User: What is the target, and where does the binder sit on it?

Model: It is an acyltransferase from Bacteroidales. The site consists of an N-terminal strand, the loops around it, and the C-terminal tail.

User: Here is the target sequence: MLIRDRLEIGKYTRIGFLSFFMDCDDHFTVNTDTLNVTRNKQPIVIGRYCWIACKTFVKKGVVLPDYTIVASANAVLTKDYSDIGEYCVLGGVPAKVIGRGIRRIYNWKAEARLKEYFDEHPEATTFDPGIADDQIDEYCLSNAIHL

And the starting design, a 94-residue minibinder: GVSETAYTLLLVLRMIIADMGNKNLKKQIEKAIDKFEKSDDDSESSAKDFVKELDQILAEDAASGGSSSNGPFGRLEKVEIDKDGNLTFEFKDN

Computed backbone of the complex, before any changes:
Amino acid sequence: MLIRDRLEIGKYTRIGFLSFFMDCDDHFTVNTDTLNVTRNKQPIVIGRYCWIACKTFVKKGVVLPDYTIVASANAVLTKDYSDIGEYCVLGGVPAKVIGRGIRRIYNWKAEARLKEYFDEHPEATTFDPGIADDQIDEYCLSNAIHL
Amino acid sequence: GVSETAYTLLLVLRMIIADMGNKNLKKQIEKAIDKFEKSDDDSESSAKDFVKELDQILAEDAASGGSSSNGPFGRLEKVEIDKDGNLTFEFKDN
């Protein structure tokens, strides 16, 4: 980890092993179109309920919205991603949106049921939890470790 | 159970200290981590008390001029946990 200013991490965010955070550049550059020089240090701000895969490289000024998944190993996060909105999956080099409307399930009871179901039904590729749209938060977040 | 805030805090602290050149500060933080884990109290209140202990360790190291062994990296200066459980790690650029 090579941080010279600030790292902020929202609650319930999980970070995979061997991920690297670097909130600074060692040198300055000038944009030949705008004639501006970009500041070398920019804090990294990771939202709540993010899931960052192993071996993710996080560059200066990265901002992740709440509920962002970085699914690809060796992804390189390169910018402020605030404009993508919540529930996105990022991947690649440079990291881009590769999925939308995806939420991690933190509910240990639901996870236990899902593991049992797929173990019992090896031919199944999907499971219908029988929930309505307004139940998604409860399904994902209930029975998680809280304050 | 284990607080998600405590889990994330310990994970990031281990990443910070893994390559820390300041051996005394590293040992003090490792000792505080070990004490916190052995307490088996992972509530948010316990996590806030642990962060207070870290803040004292960091302040004492800064007073002793402990930044000289960090090399090209920033020195961890402050760890904060807010009322909502969000974490901030502040560094001094040397």

How do they meet?

Model: The binder's second strand pairs with the target backbone from Asp5 to Ile9, while its first helix lies against target Met1 and the Tyr12 to Ile15 loop. All structures and outcomes here are computational predictions of the interface, not measurements. Each variant is compared with the template, the best design so far, and mutations always refer to the binder.

User: What does M15R do in the first helix?

Model: Predicted affinity is about the same, so the template stays. Met15 touches target Met1 and Phe21. Arginine keeps Met1, exchanges Phe21 for Phe17, and hydrogen-bonds to the backbone of target Gly16 and Ser19, apparently an even trade.

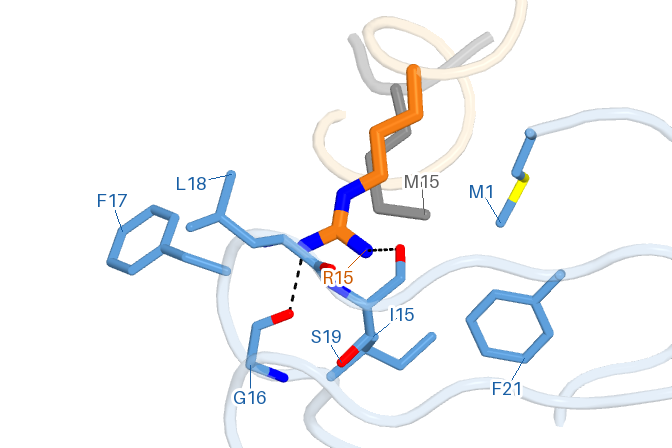
M15R near target Met1, Gly16, Phe17, Ser19 and Phe21, with the old side chain gray, the new one orange and target residues blue. Only one of the repeated predictions is pictured each time, with dashes for its possible hydrogen bonds; the text goes by what most predictions agree on, which may be fewer bonds.

User: And E44D/D84E, in the third helix and a loop?

Model: The modelled interaction hardly changes, and neither mutation is kept. The shorter Asp44 gives up Glu44's contact with target Leu147, which seems dispensable. Either acid at binder position 84 only grazes target Lys11.

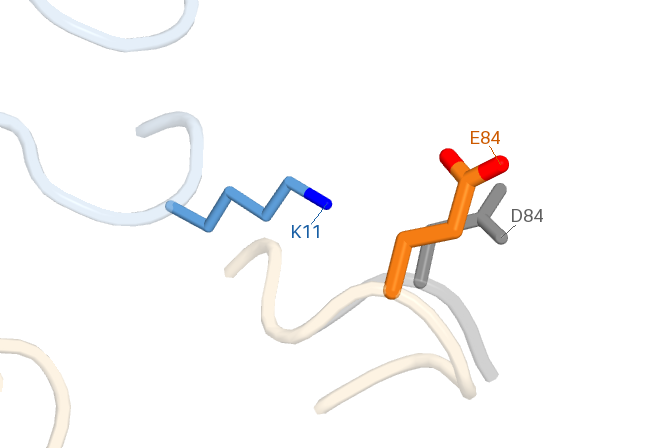
D84E beside target Lys11.

User: What about F89M, in the second strand?

Model: Predicted affinity is lower, and the variant is set aside. Phe89 rests against target Leu7 and shares backbone hydrogen bonding with it. With methionine the complex cannot be placed reliably, so the new contacts are unknown; the flexible chain may support the strand less well than the ring.

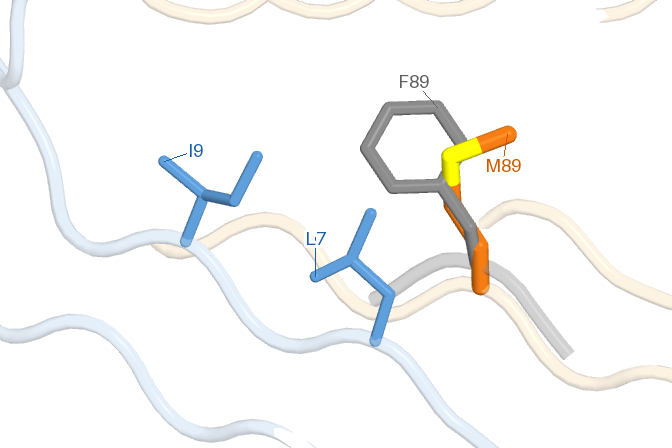
F89M with target Leu7 and Ile9.

User: How does Y7R/L11F fare in the first helix?

Model: It leaves predicted affinity roughly level and is not adopted. Tyr7 lies against target Arg14, where Arg7 brings like charges together. Phe11 touches target Ile15 as Leu11 does. The effects may be small or may cancel.

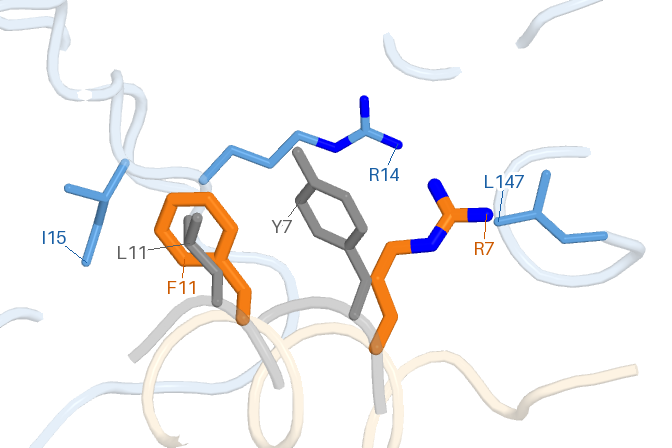
Y7R/L11F with target Arg14, Ile15 and Leu147.

User: What happens with L11K/F91A, in the first helix and second strand?

Model: The modelled interaction gets stronger, making this the template. Lys11 replaces leucine's nonpolar contact with a hydrogen bond to the backbone of target Ile15, whose carbonyl is a natural partner for an amine. Ala91 retains phenylalanine's contacts with target Ile3 and Arg4 and its backbone bond to Asp5, though binder Asp93 stops nestling against Arg4. The new bond is a plausible cause, but neither mutation is isolated.

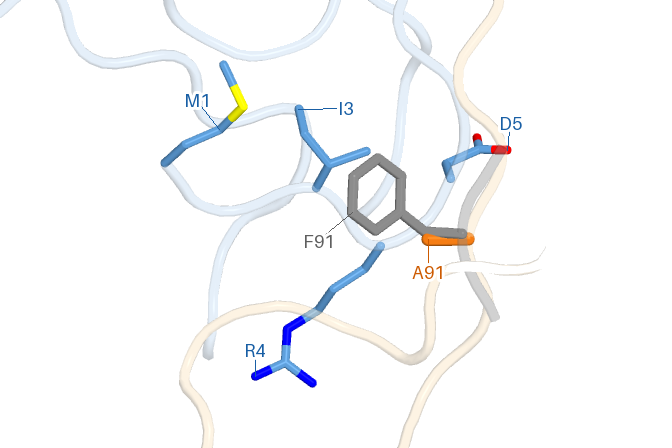
F91A with target Met1, Ile3, Arg4 and Asp5.

User: And M15F/E90V, in the same helix and strand?

Model: This pair lowers predicted affinity and is dropped. Phe15 keeps target Met1 but loses Phe21, and the short Val90 only skims target Asp5 and Arg6, whereas Glu90 lies along Arg6. Binder Phe73 gains contact with Met1, apparently without making up for these losses.

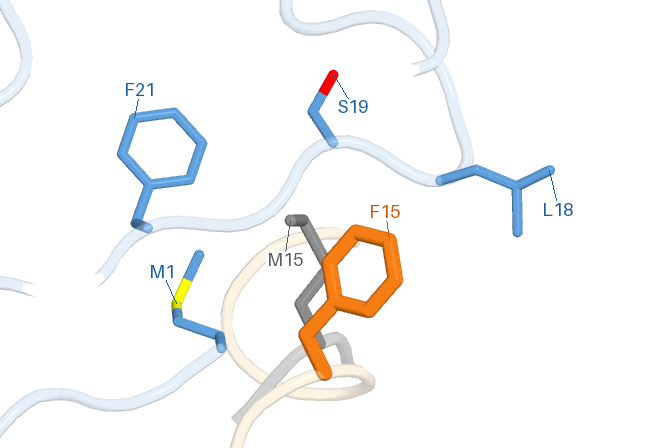
M15F with target Met1, Leu18, Ser19 and Phe21.

User: What does T88W/F89W do to the second strand?

Model: The modelled interaction gets much weaker, so the template stands. Thr88 contacts target Arg6 and Phe89 contacts Leu7, but the variant has no dependable binding position. Adjacent tryptophans may crowd the pairing. Since methionine also unsettles the complex, position 89 seems to favor phenylalanine's particular shape.

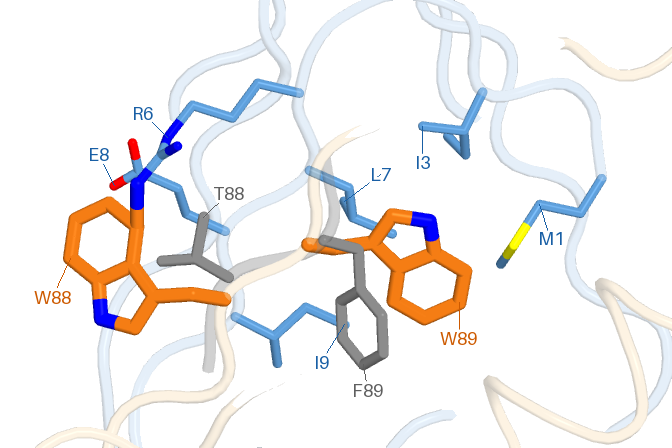
T88W/F89W with target Arg6, Leu7, Glu8 and Ile9.

User: How about M15R/E90P?

Model: Predicted affinity is far lower, and the pair is discarded. Met15 normally meets target Met1 and Phe21, and Glu90 meets Arg6; the variant's placement is too uncertain to compare. M15R alone is neutral in the starting design, so suspicion falls on proline, whose ring restricts the backbone and tends to distort strands.

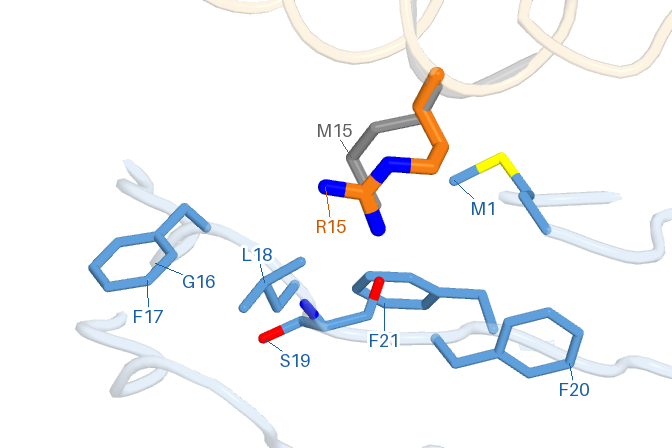
M15R, with the variant overlaid on the template's pose, near target Met1, Gly16, Phe17, Ser19 and Phe21.

User: And F73Y/A91F, in a loop and the second strand?

Model: There is no real change in predicted affinity, or in the template. Tyr73 touches target Leu2 as phenylalanine does. Phe91 keeps alanine's contacts and adds packing with target Asp5, while binder Pro72 reaches Leu2 and Asp93 settles against Arg4 again. Restoring the ring at no apparent cost hints that Lys11 drives the earlier gain, although F73Y clouds the comparison.

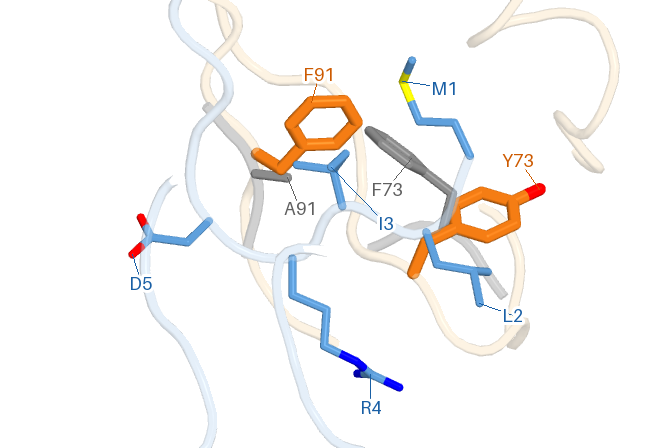
F73Y/A91F with target Leu2, Ile3, Arg4 and Asp5.

User: What about D55N/P72K, in the third helix and a loop?

Model: Predicted affinity is higher, and both mutations join the template. Binder position 55 has no lasting target contact either way, and Lys72 keeps proline's backbone hydrogen bond to target Arg4. Binder Met15 now touches target Ser19, but the contacts do not clearly explain the gain.

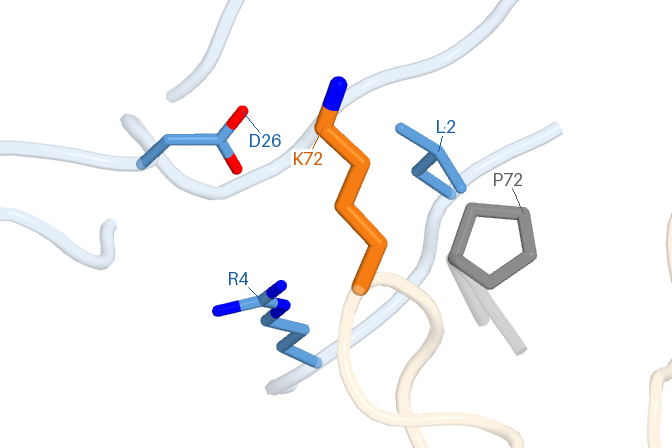
P72K with target Leu2, Arg4 and Asp26.

User: What does K11S/M15E do in the first helix?

Model: It weakens the modelled interaction and is not kept. Ser11 loses lysine's bond to the backbone of target Ile15, probably being too short. Glu15 merely brushes target Met1, whereas methionine contacts Met1, Ser19 and Phe21. A carboxylate likely suits this largely nonpolar patch poorly, though either mutation could be responsible.

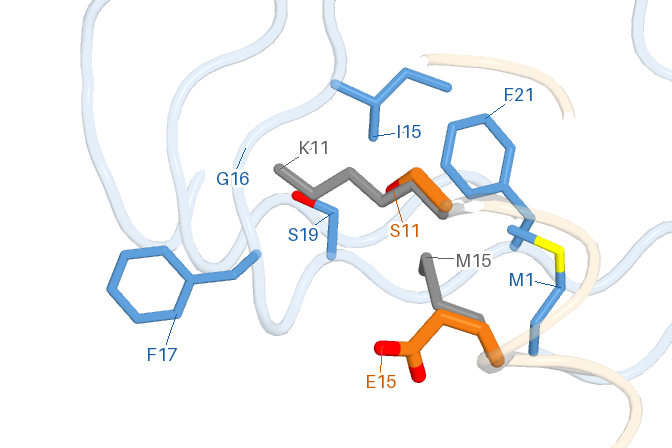
K11S/M15E with target Met1, Ile15, Ser19 and Phe21.

User: And T5N/K11L, in that same helix?

Model: Predicted affinity falls, so the template is retained. Thr5 only grazes target Lys11, while Asn5 leans on it and bonds to the backbone of Tyr12. However, Leu11 trades the hydrogen bond to target Ile15 for nonpolar contact. Binder Glu4 also loses its salt bridge to target Arg14, Val12 loses Ile9, and Met15 loses Ser19, suggesting that the helix sits differently.

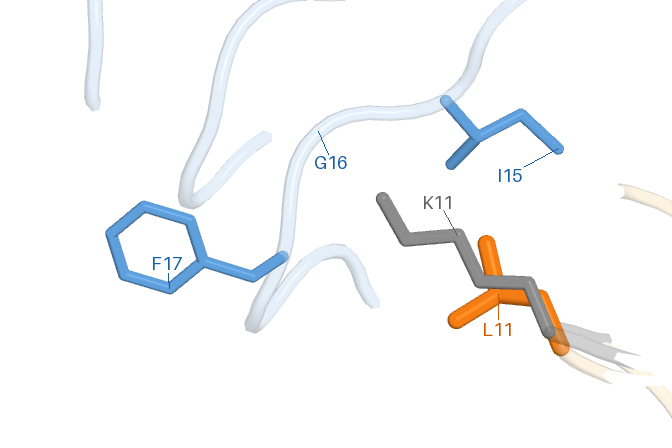
K11L with target Ile15, Gly16 and Phe17.

User: How does V12L/K72Q turn out?

Model: The modelled interaction is weaker, and the variant is passed over. In the first helix, Val12 fits against target Met1 and Ile9; the longer leucine meets Met1 and Ile15 instead, and binder Met15 loses target Ser19 and Phe21. Gln72 preserves the backbone bond to target Arg4. Leucine may displace the helix, but losing lysine's charge could also matter.

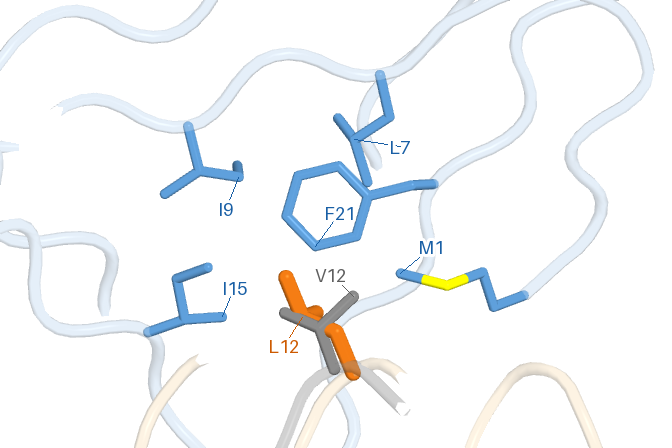
V12L with target Met1, Leu7, Ile9, Ile15 and Phe21.

User: What about E4V/V12S, both in the first helix?

Model: Predicted affinity drops sharply, leaving the template in place. Val4 still touches target Tyr12 but cannot form glutamate's salt bridge with Arg14. Small, polar Ser12 only skims target Met1, Ile9 and Ile15, losing valine's snug fit. Charge pairing and hydrophobic contact disappear together, which probably accounts for the size of the drop.

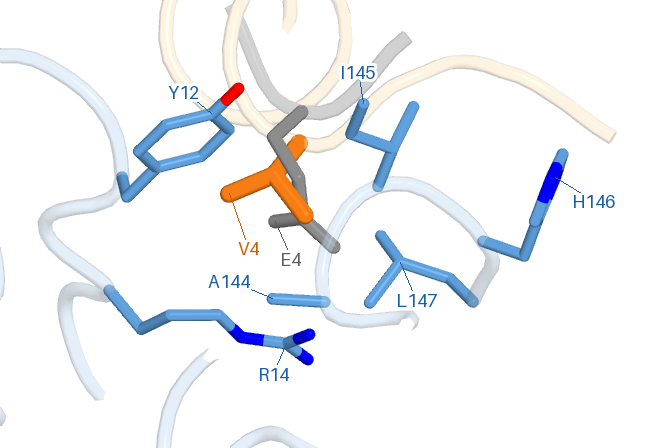
E4V with target Tyr12, Arg14 and the Ala144 to Leu147 tail.

User: And M15W/D93K, the latter in the binder's closing loop?

Model: The modelled interaction gets weaker, so neither carries forward. Bulky Trp15 leaves target Met1, Ser19 and Phe21 for Ile15, and binder Val12 loses target Ile9. Lys93 gives up aspartate's salt bridge to target Lys41, which it would tend to repel. Added contact between binder Ala91 and target Asp5 seems insufficient compensation.

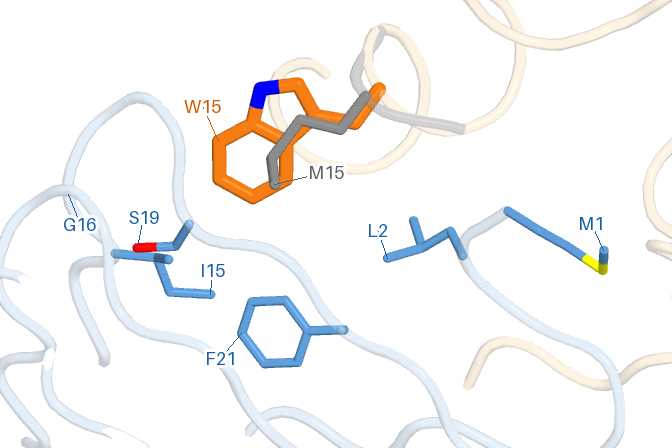
M15W with target Met1, Ile15, Ser19 and Phe21.

User: What does E90W do in the second strand?

Model: Predicted affinity holds steady, and the template keeps glutamate. Tryptophan lies against target Arg6 just as Glu90 does, so negative charge appears unnecessary here; a side chain that reaches the arginine may suffice.

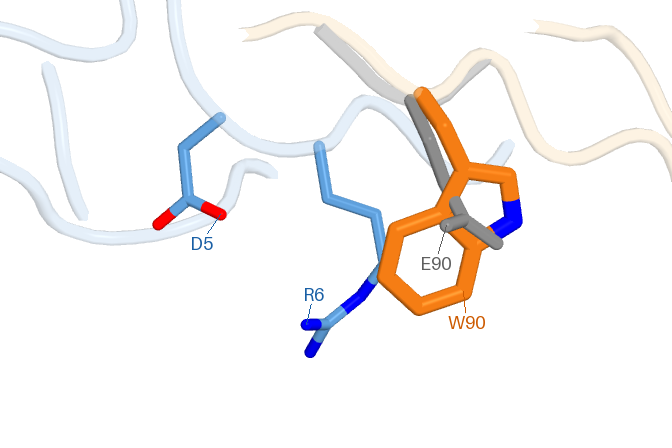
E90W with target Asp5 and Arg6.

User: How about the loop mutations K72L/D93N?

Model: They give lower predicted affinity and are left out. Leu72 loses lysine's backbone bond to target Arg4, perhaps because the loop shifts. Neutral Asn93 reduces the salt bridge with target Lys41 to a hydrogen bond. Binder Met15 also loses target Ser19 and Phe21, so the cause cannot be pinned on one site.

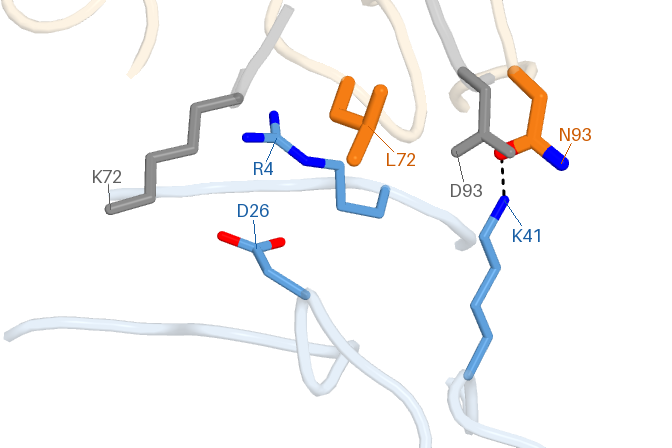
K72L/D93N with target Arg4, Asp26 and Lys41.

User: And D42Q, in another loop?

Model: The modelled interaction strengthens, and this variant becomes the template. Neither Asp42 nor Gln42 stays in contact with the target, so the effect is presumably indirect. Binder Glu44 gains a salt bridge to target Lys11 and binder Asp19 bonds to the backbone of target Met1, while Met15 loses Ser19. Removing a nearby negative charge may let Glu44 reorient.

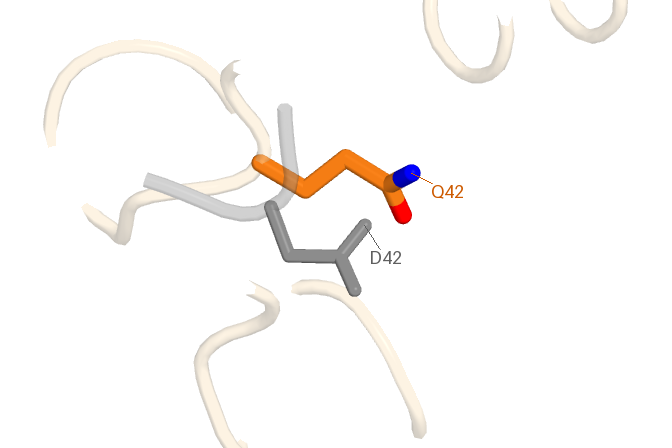
D42Q, with no target residue close enough to be drawn.

User: Which design is best overall?

Model: The one carrying L11K/D42Q/D55N/P72K/F91A. Its predicted affinity is far higher than the starting design's, and its interface is modelled with confidence.

Its sequence is: GVSETAYTLLKVLRMIIADMGNKNLKKQIEKAIDKFEKSDDQSESSAKDFVKELNQILAEDAASGGSSSNGKFGRLEKVEIDKDGNLTFEAKDN

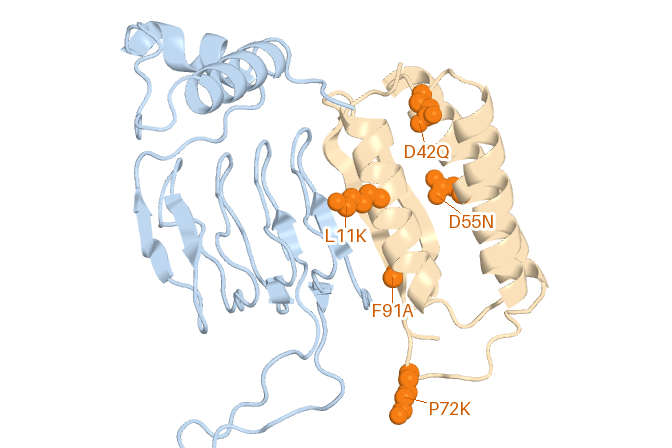
The final complex, with the target pale blue, the binder pale orange and side chains that differ from the start as orange spheres.

User: So what does this target want from a binder?

Model: The predictions favor a regular strand, with binder Leu87, Phe89 and Ala91 pairing with the backbone of target Ile9, Leu7 and Asp5. Phenylalanine is preferred at 89, while 90 accepts glutamate or tryptophan and 91 appears to accept alanine or phenylalanine.

On the first helix, they favor an acid at 4 for target Arg14, lysine at 11 for the Ile15 backbone, and compact, nonpolar valine at 12 for Met1 and Ile9. Position 15 suits a long, flexible side chain beside target Met1, either methionine or, in the starting design, arginine. In the loops, they favor aspartate at 93 for target Arg4 and Lys41, a backbone bond from 72 to Arg4, and glutamine over aspartate at 42.

They disfavor methionine at 89, proline or adjacent tryptophans in the strand, aromatics or glutamate at 15, leucine or serine at 11 or 12, and removing the acids at 4 and 93. Apart from F89M, these warnings come from paired mutations, so each residue's share remains uncertain.